# Designing a minibinder against a Thermococcus HEPN domain protein

This site on a HEPN domain-containing protein from Thermococcus poses a problem of mixed chemistry. Nonpolar side chains lie among acidic ones on a largely helical surface, so a binder must cover greasy patches without leaving nearby charges cut off from water or a partner.

Target sequence: MSYKEWLKKAEKDLILSRLSLSEGIYDYAAFHAQQCAEKALKAFLVWSSKPIKKTHDIGELIILCSQIDGEFMELFELDVDLLTAYAVEARYPTLHEPDREEAERAIELAEIALSFVKSKITSP

Starting minibinder, 91 residues: MILEVLDEMAKYPKYREAAEILRSHYKSKYGDRDKLEREQAKKFAKGFRKLARIMGLDIADPELIDLLDEFIKNVSPELKEEIIKLSKKNS

Co-folded model of the target and the binder:
Amino acid sequence: MSYKEWLKKAEKDLILSRLSLSEGIYDYAAFHAQQCAEKALKAFLVWSSKPIKKTHDIGELIILCSQIDGEFMELFELDVDLLTAYAVEARYPTLHEPDREEAERAIELAEIALSFVKSKITSP
Amino acid sequence: MILEVLDEMAKYPKYREAAEILRSHYKSKYGDRDKLEREQAKKFAKGFRKLARIMGLDIADPELIDLLDEFIKNVSPELKEEIIKLSKKNS
Repeated sequence: MSYKEWLKKAEKDLILSRLSLSEGIYDYAAFHAQQCAEKALKAFLVWSSKPIKKTHDIGELIILCSQIDGEFMELFELDVDLLTAYAVEARYPTLHEPDREEAERAIELAEIALSFVKSKITSP
Repeated sequence: MILEVLDEMAKYPKYREAAEILRSHYKSKYGDRDKLEREQAKKFAKGFRKLARIMGLDIADPELIDLLDEFIKNVSPELKEEIIKLSKKNS
């Protein structure tokens, strides 16, 4: 799968996260926000000719990207790694469900991750 | 100061990869600056703690992680000496 296909899928997840938020389905909004960031970071790894690890851990993906470009440490400073925790309820429904504020924050973090990756790919 | 701490960390195999990431990040964002403003130091420490936790460095030396947090809040010569002492015990 090309890096462009990963980015297209990430953008679809962002659309789905916003739709879920508007419908009051906050766990799915957080889930798709996490999926958006996951796919965006994987797109950067593919663009950089690196293997993709099967993981949903945003922090792990940030580390892998940071090994290529240390500026990815900004995503830790901006709390993008919190997306992993926000999405857990949709995968494992026995945990705390996100409220509206948490879902809105998750979407903001996904937007940061996607925008950051796009800027790195377009200005190498 | 911060670059010197990162260079010292890079001498230890278990910390080398994390130190190189942090050094690259610091150089890219701050260049050769010796001292960060308080808010910049807090942000750098946040990133460092998350990197260390995910890479399992908390298991190896939680006192080092706590000392680096104190370094960013308040630079102390005594704290730097404490880190050096702990490093010698692990050699």

All structures and binding effects described here, however believable, are computed rather than measured. Each design mutates the working design, the best binder so far. Residues belong to the binder unless identified as the target's.

Design 1. What follows from Lys46→His + Gly47→Val + Leu51→Ala in helix 3? Lys46 hydrogen-bonds to the backbone of target Glu77 and pairs with target Asp79. Gly47 grazes target Met73 and Phe76, while Leu51 rests against target Ile63 and Met73. Result: The combination is predicted to be strongly deleterious, and no reliable binding arrangement emerges. Lost charge, crowding at position 47 and reduced nonpolar contact could each contribute.

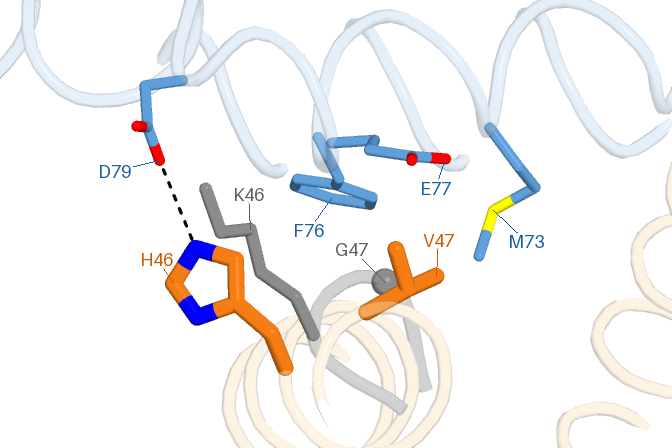
Lys46→His and Gly47→Val are shown near target Met73, Phe76, Glu77 and Asp79, with old side chains gray, new ones orange and target residues blue. These views use one predicted model apiece and draw its polar contacts as dashes; the text goes by what most predictions agree on, which may be fewer bonds.

Design 2. How does Ile21→Thr + Gly47→Met + Lys50→Arg fare? Ile21, in helix 2, lies against target Gln67 and Met73, and Gly47 skims the target. Lys50, in helix 3, forms salt bridges with target Asp79 and Asp81 and hydrogen-bonds to the backbone of target Phe76. Result: These mutations are predicted to impair binding severely. The binder cannot be placed with confidence, though added bulk at position 47 is again a suspect.

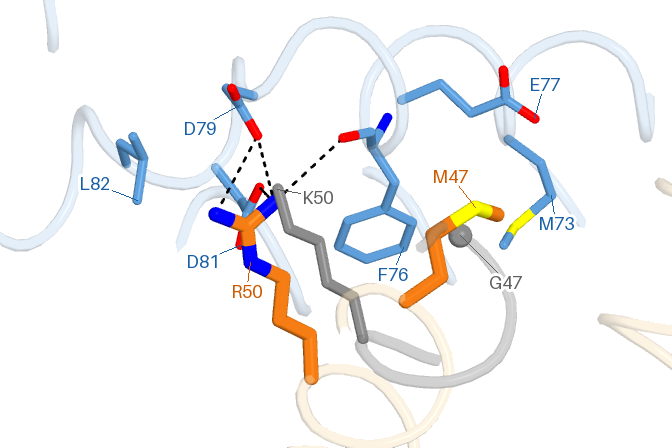
Lys50→Arg and Gly47→Met appear with target Met73, Phe76, Asp79 and Asp81.

Design 3. What is the effect of His25→Ile + Lys43→Tyr + Leu51→Trp? His25, in helix 2, touches target Met73 and Glu74 and hydrogen-bonds to target Glu77 and the backbone of target Gly70. In helix 3, Lys43 meets target Glu77, and Leu51 covers target Ile63 and Met73. Result: Binding is predicted to diminish sharply, with no dependable model of the complex. Isoleucine cannot make histidine's side-chain hydrogen bonds, and tryptophan may be too large for position 51.

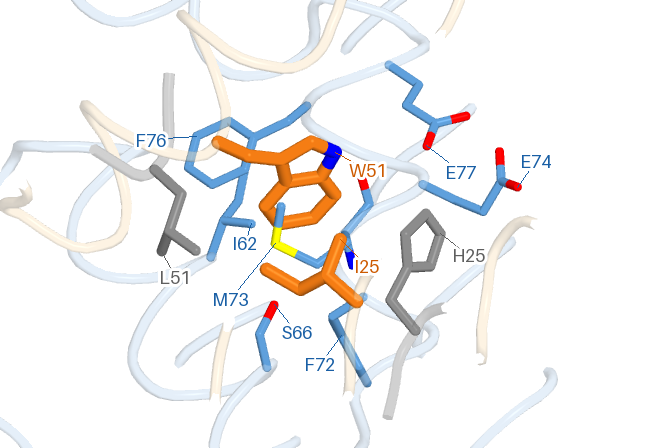
His25→Ile and Leu51→Trp are overlaid on the earlier design's pose, near target Met73, Glu74, Phe76 and Glu77.

Design 4. What happens with Leu22→Thr + His25→Ile, both in helix 2? Leu22 only brushes target Met73, whereas His25 hydrogen-bonds to target Gly70 and Glu77. Result: The pair is predicted to be highly deleterious, leaving the binder's placement uncertain. Position 25 may need a hydrogen-bonding ring, or threonine may unsettle the helix.

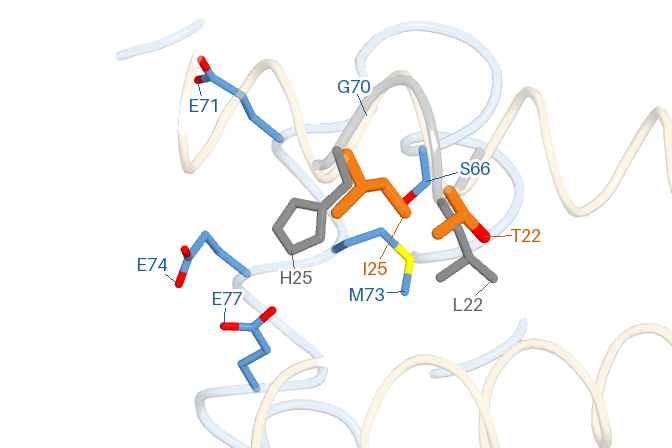
His25→Ile and Leu22→Thr are overlaid on the earlier design's pose, beside target Gly70, Met73, Glu74 and Glu77.

Design 5. How does the interface respond to Ile21→Trp + Leu51→Met? Both original residues contact target Met73, with Ile21 also reaching target Gln67 and Leu51 target Ile63. Result: The mutations are predicted to impair binding greatly, and no trustworthy arrangement is found. Both replacements are hydrophobic, which suggests that shape matters as well as greasiness.

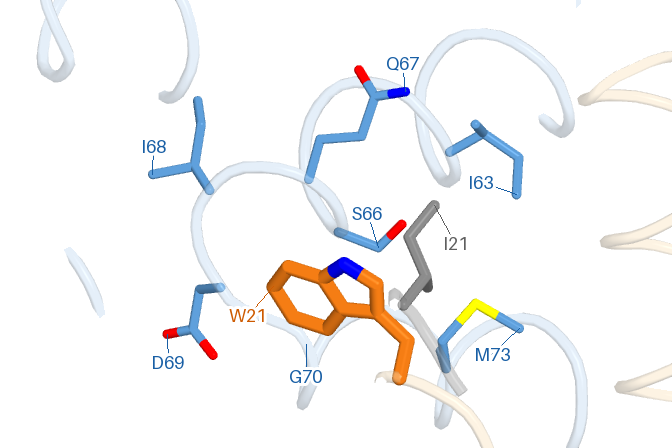
Ile21→Trp is drawn with target Ile63, Ser66, Gln67 and Met73.

Design 6. What comes of His25→Trp + Ile54→Thr + Leu67→Ala? His25 sits among target Gly70, Met73, Glu74 and Glu77. Ile54, in helix 3, touches target Gly59, Ile63 and Phe76, while Leu67, in helix 4, has no lasting target contact. Result: This set is predicted to improve binding and becomes the working design. Trp25 lies across target Gly70, Met73 and Glu74, hydrogen-bonding to the last, and Thr54 still touches target Gly59 and Ile63. Ser28 trades its hydrogen bond to target Glu71 for simple contact, and Lys29 loses its salt bridge to target Glu77. The indole's broad face and NH donor plausibly suit this mixed surface, but the gain cannot be assigned to one mutation.

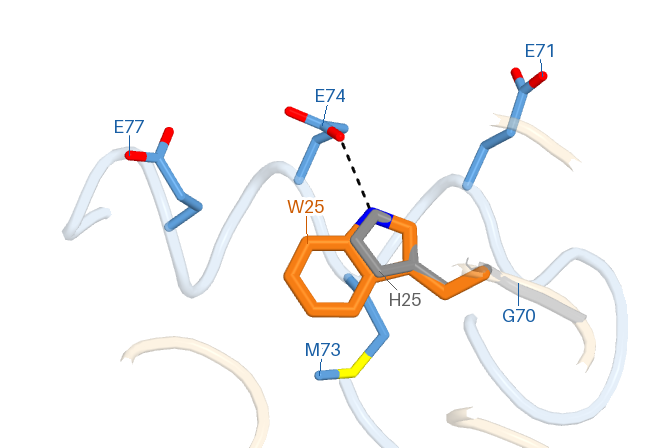
His25→Trp is shown among target Gly70, Glu71, Met73, Glu74 and Glu77.

Design 7. Where does Ser24→Asn + Lys50→His lead? Ser24, in helix 2, grazes target Gly70, and Lys50 bridges target Asp79 and Asp81. Result: It is predicted to be strongly deleterious. Asn24 makes no stable contact. His50 touches target Phe76 and hydrogen-bonds to target Asp81, but the lysine's salt bridges and backbone hydrogen bond vanish. Short, mostly neutral histidine probably serves this acidic patch poorly, even though Arg53 now pairs with target Asp81.

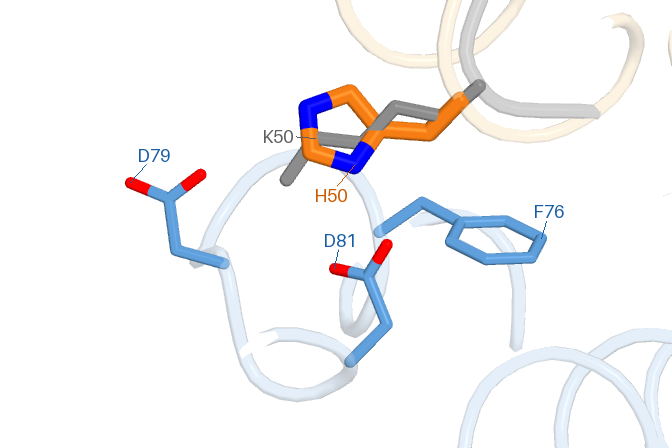
Lys50→His appears beside target Phe76, Asp79 and Asp81.

Design 8. What does Glu17→Met + Lys29→Gly + Lys50→His do? In helix 2, Glu17 hydrogen-bonds to target Gln67 and Lys29 pairs with target Glu74. Lys50 engages target Asp79 and Asp81. Result: The trio is predicted to diminish binding greatly, with no credible placement. Removing lysines that face carboxylates is a likely cause, and glycine may also loosen the helix.

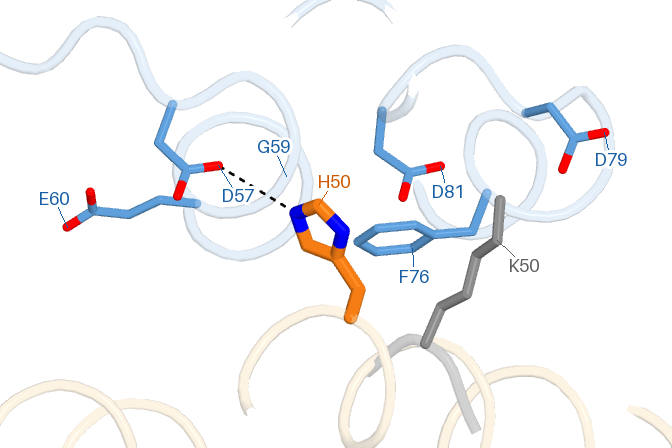
Lys50→His is drawn with target Glu60, Phe76, Asp79 and Asp81.

Design 9. How does helix 3 take Gly47→Leu + Thr54→Val? Gly47 scarcely reaches target Met73 and Phe76, and Thr54 meets target Gly59 and Ile63. Result: The change is predicted to impair binding severely. Leu47 presses on target Met73, Phe76 and Glu77, and Val54 adds target Glu60. However, Trp25 and Lys29 lose packing against target Glu74, as does Ser28 against target Glu71. Bulk at position 47 may pry helix 2 away, consistent with designs 1 and 2.

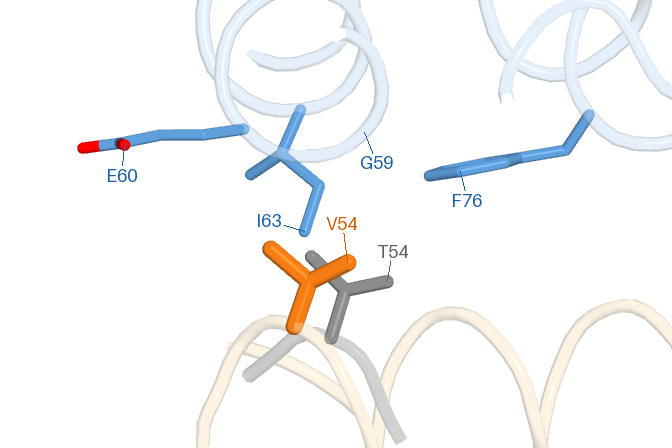
Thr54→Val is shown with target Gly59, Glu60, Ile63 and Phe76.

Design 10. What follows from Lys46→Arg + Lys50→Arg? Both lysines hydrogen-bond to the target backbone and pair with target Asp79, and Lys50 also pairs with target Asp81. Result: Although charge is conserved, the swap is predicted to be highly deleterious. Arg46 pairs with target Glu77 instead, and Arg50 keeps the salt bridges, but the backbone hydrogen bonds disappear, along with Trp25's packing against target Glu74. Lysine's compact tip may fit where the broad guanidinium does not.

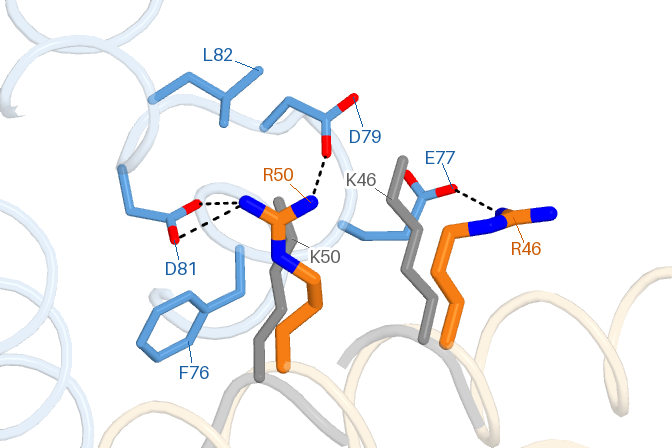
Lys46→Arg and Lys50→Arg appear near target Phe76, Glu77, Asp79 and Asp81.

Design 11. How does Glu17→Asp + Ile21→Val + Ser28→Asn fare in helix 2? Glu17 hydrogen-bonds to target Gln67, Ile21 contacts target Ser66, Gln67 and Met73, and Ser28 touches target Glu71. Result: These mutations are predicted to diminish binding. Val21 and Asn28 keep the same partners, but Asp17 hardly reaches target Gln67, and Trp25 loses packing against target Glu74. The shorter side chains at positions 17 and 21 may loosen the fit.

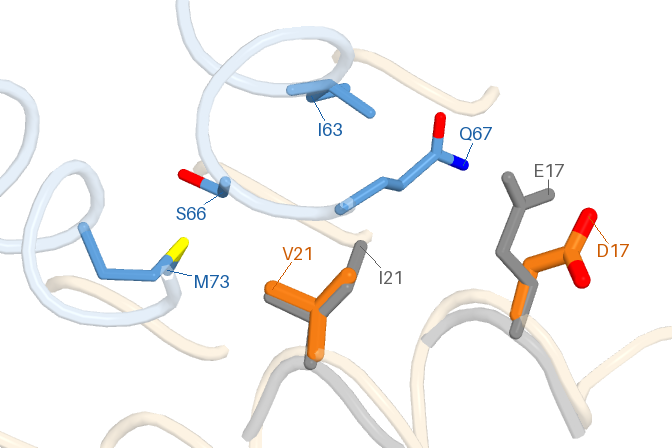
Ile21→Val and Glu17→Asp are drawn with target Ile63, Ser66, Gln67 and Met73.

Design 12. What is the effect of Glu17→Val + Lys35→Glu + Phe71→His? Glu17 hydrogen-bonds to target Gln67, while Lys35, in a loop, and Phe71, in helix 4, lack persistent target contacts. Result: The set is predicted to boost binding and is carried forward. Val17 rests against target Gln67, and the other two remain off the interface. Nonpolar contact apparently can replace that hydrogen bond, though the other mutations may contribute indirectly.

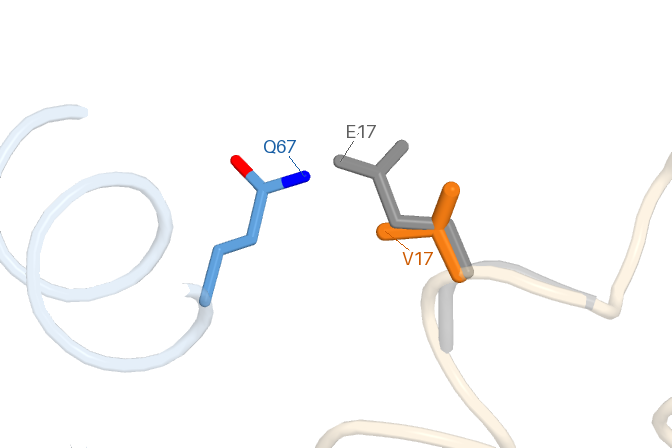
Glu17→Val is shown next to target Gln67.

Design 13. What happens with Ala60→Ser + Val75→Pro? Both sit in binder loops without steady target contact. Result: The pair is predicted to be beneficial and joins the working design. Neither new residue engages the target, so contacts do not explain the gain.

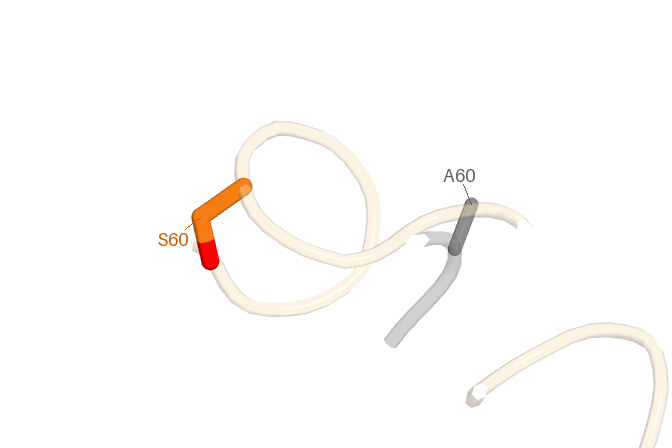
Ala60→Ser is shown with the old binder overlaid on the new pose and no target residue close enough to draw.

Design 14. What comes of Trp25→Tyr + Arg38→Glu + Pro75→Val? Trp25 covers target Gly70, Met73 and Glu74, hydrogen-bonding to the last. Arg38, in helix 3, and Pro75 have no regular target partner. Result: The combination is predicted to impair binding. Tyr25 adds contact with target Glu71 and Glu77, and both its hydrogen bond and Lys29's salt bridge go to target Glu77 instead of target Glu74. The cost could lie there or in the other mutations, which stay off the interface.

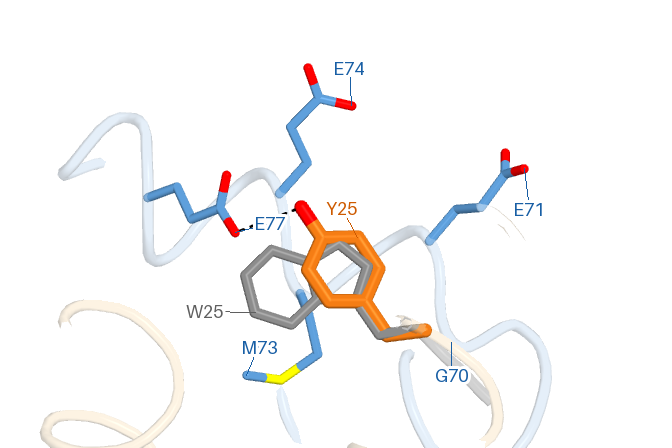
Trp25→Tyr appears among target Gly70, Glu71, Met73, Glu74 and Glu77.

Design 15. How does Trp25→Tyr + Lys43→Arg compare? Trp25 hydrogen-bonds to target Glu74, and Lys43 leans on target Glu77. Result: This pair is predicted to be roughly neutral and is not adopted. Tyr25 and Lys29 again bond to target Glu77, which Arg43 only brushes, and Ser28 regains its hydrogen bond to target Glu71. Tyrosine thus seems tolerable, suggesting that design 14 suffers from its other mutations.

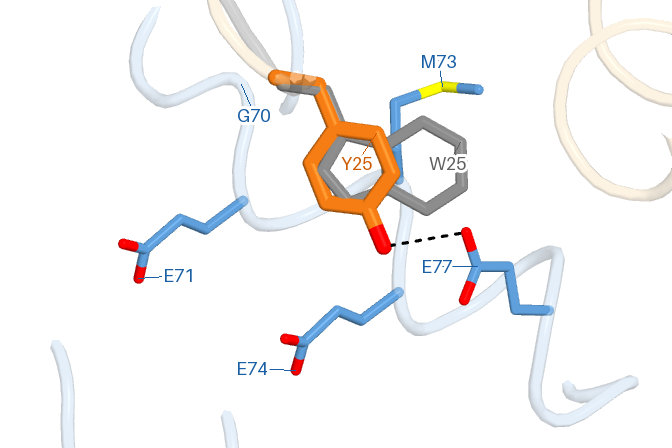
Trp25→Tyr is drawn beside target Gly70, Glu71, Met73, Glu74 and Glu77.

Design 16. What does Leu22→Gln + Lys29→Tyr + Lys50→Arg do? Leu22 skims target Met73, Lys29 pairs with target Glu74, and Lys50 engages target Phe76, Asp79 and Asp81. Result: Binding is predicted to diminish sharply, and the complex cannot be modelled reliably. Lost charge at position 29, altered geometry at 50 or a disturbed fold around 22 could be responsible.

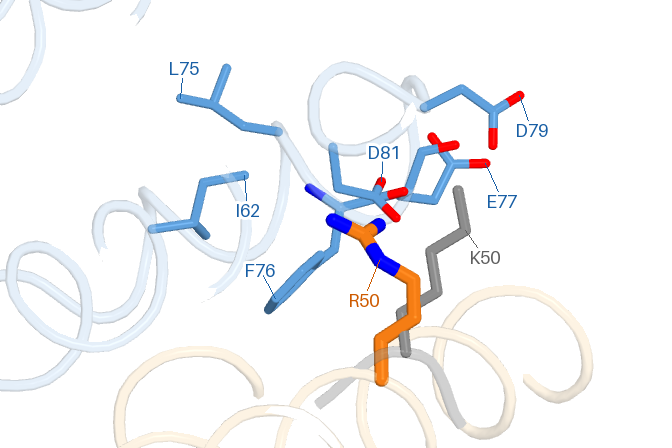
Lys50→Arg is overlaid on the earlier design's pose, near target Phe76, Glu77, Asp79 and Asp81.

The best binder overall is design 13, which has a confidently modelled interface and is predicted to bind far better than the start. It carries Glu17→Val + His25→Trp + Lys35→Glu + Ile54→Thr + Ala60→Ser + Leu67→Ala + Phe71→His + Val75→Pro.

Final sequence: MILEVLDEMAKYPKYRVAAEILRSWYKSKYGDRDELEREQAKKFAKGFRKLARTMGLDISDPELIDALDEHIKNPSPELKEEIIKLSKKNS

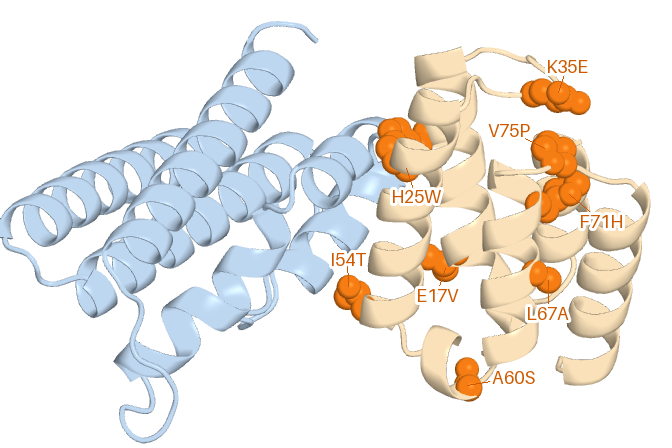
The final complex shows the target in pale blue and the binder in pale orange, with side chains that differ from the start as orange spheres.

For this target, the predictions favor a nonpolar center flanked by lysines, presented by helices 2 and 3. Medium-sized hydrophobic residues, Ile21, Leu51 and Met55, together cover target Ile63, Met73 and Phe76, with compact Val17, Ser28 and Thr54 around them. Position 25 suits a large aromatic that can donate a hydrogen bond, either tryptophan or apparently tyrosine. Lys29 pairs with target Glu74 and Lys43 rests on target Glu77, while Lys46 and Lys50 combine backbone hydrogen bonds with salt bridges at the patch formed by target Asp79 and Asp81.

The predictions disfavor replacing Lys29, Lys46 or Lys50, even with arginine at the latter two. They also disfavor enlarging Gly47, putting isoleucine at position 25, and reshaping Ile21 or Leu51. Because every design combines mutations, these preferences at individual positions remain inferences.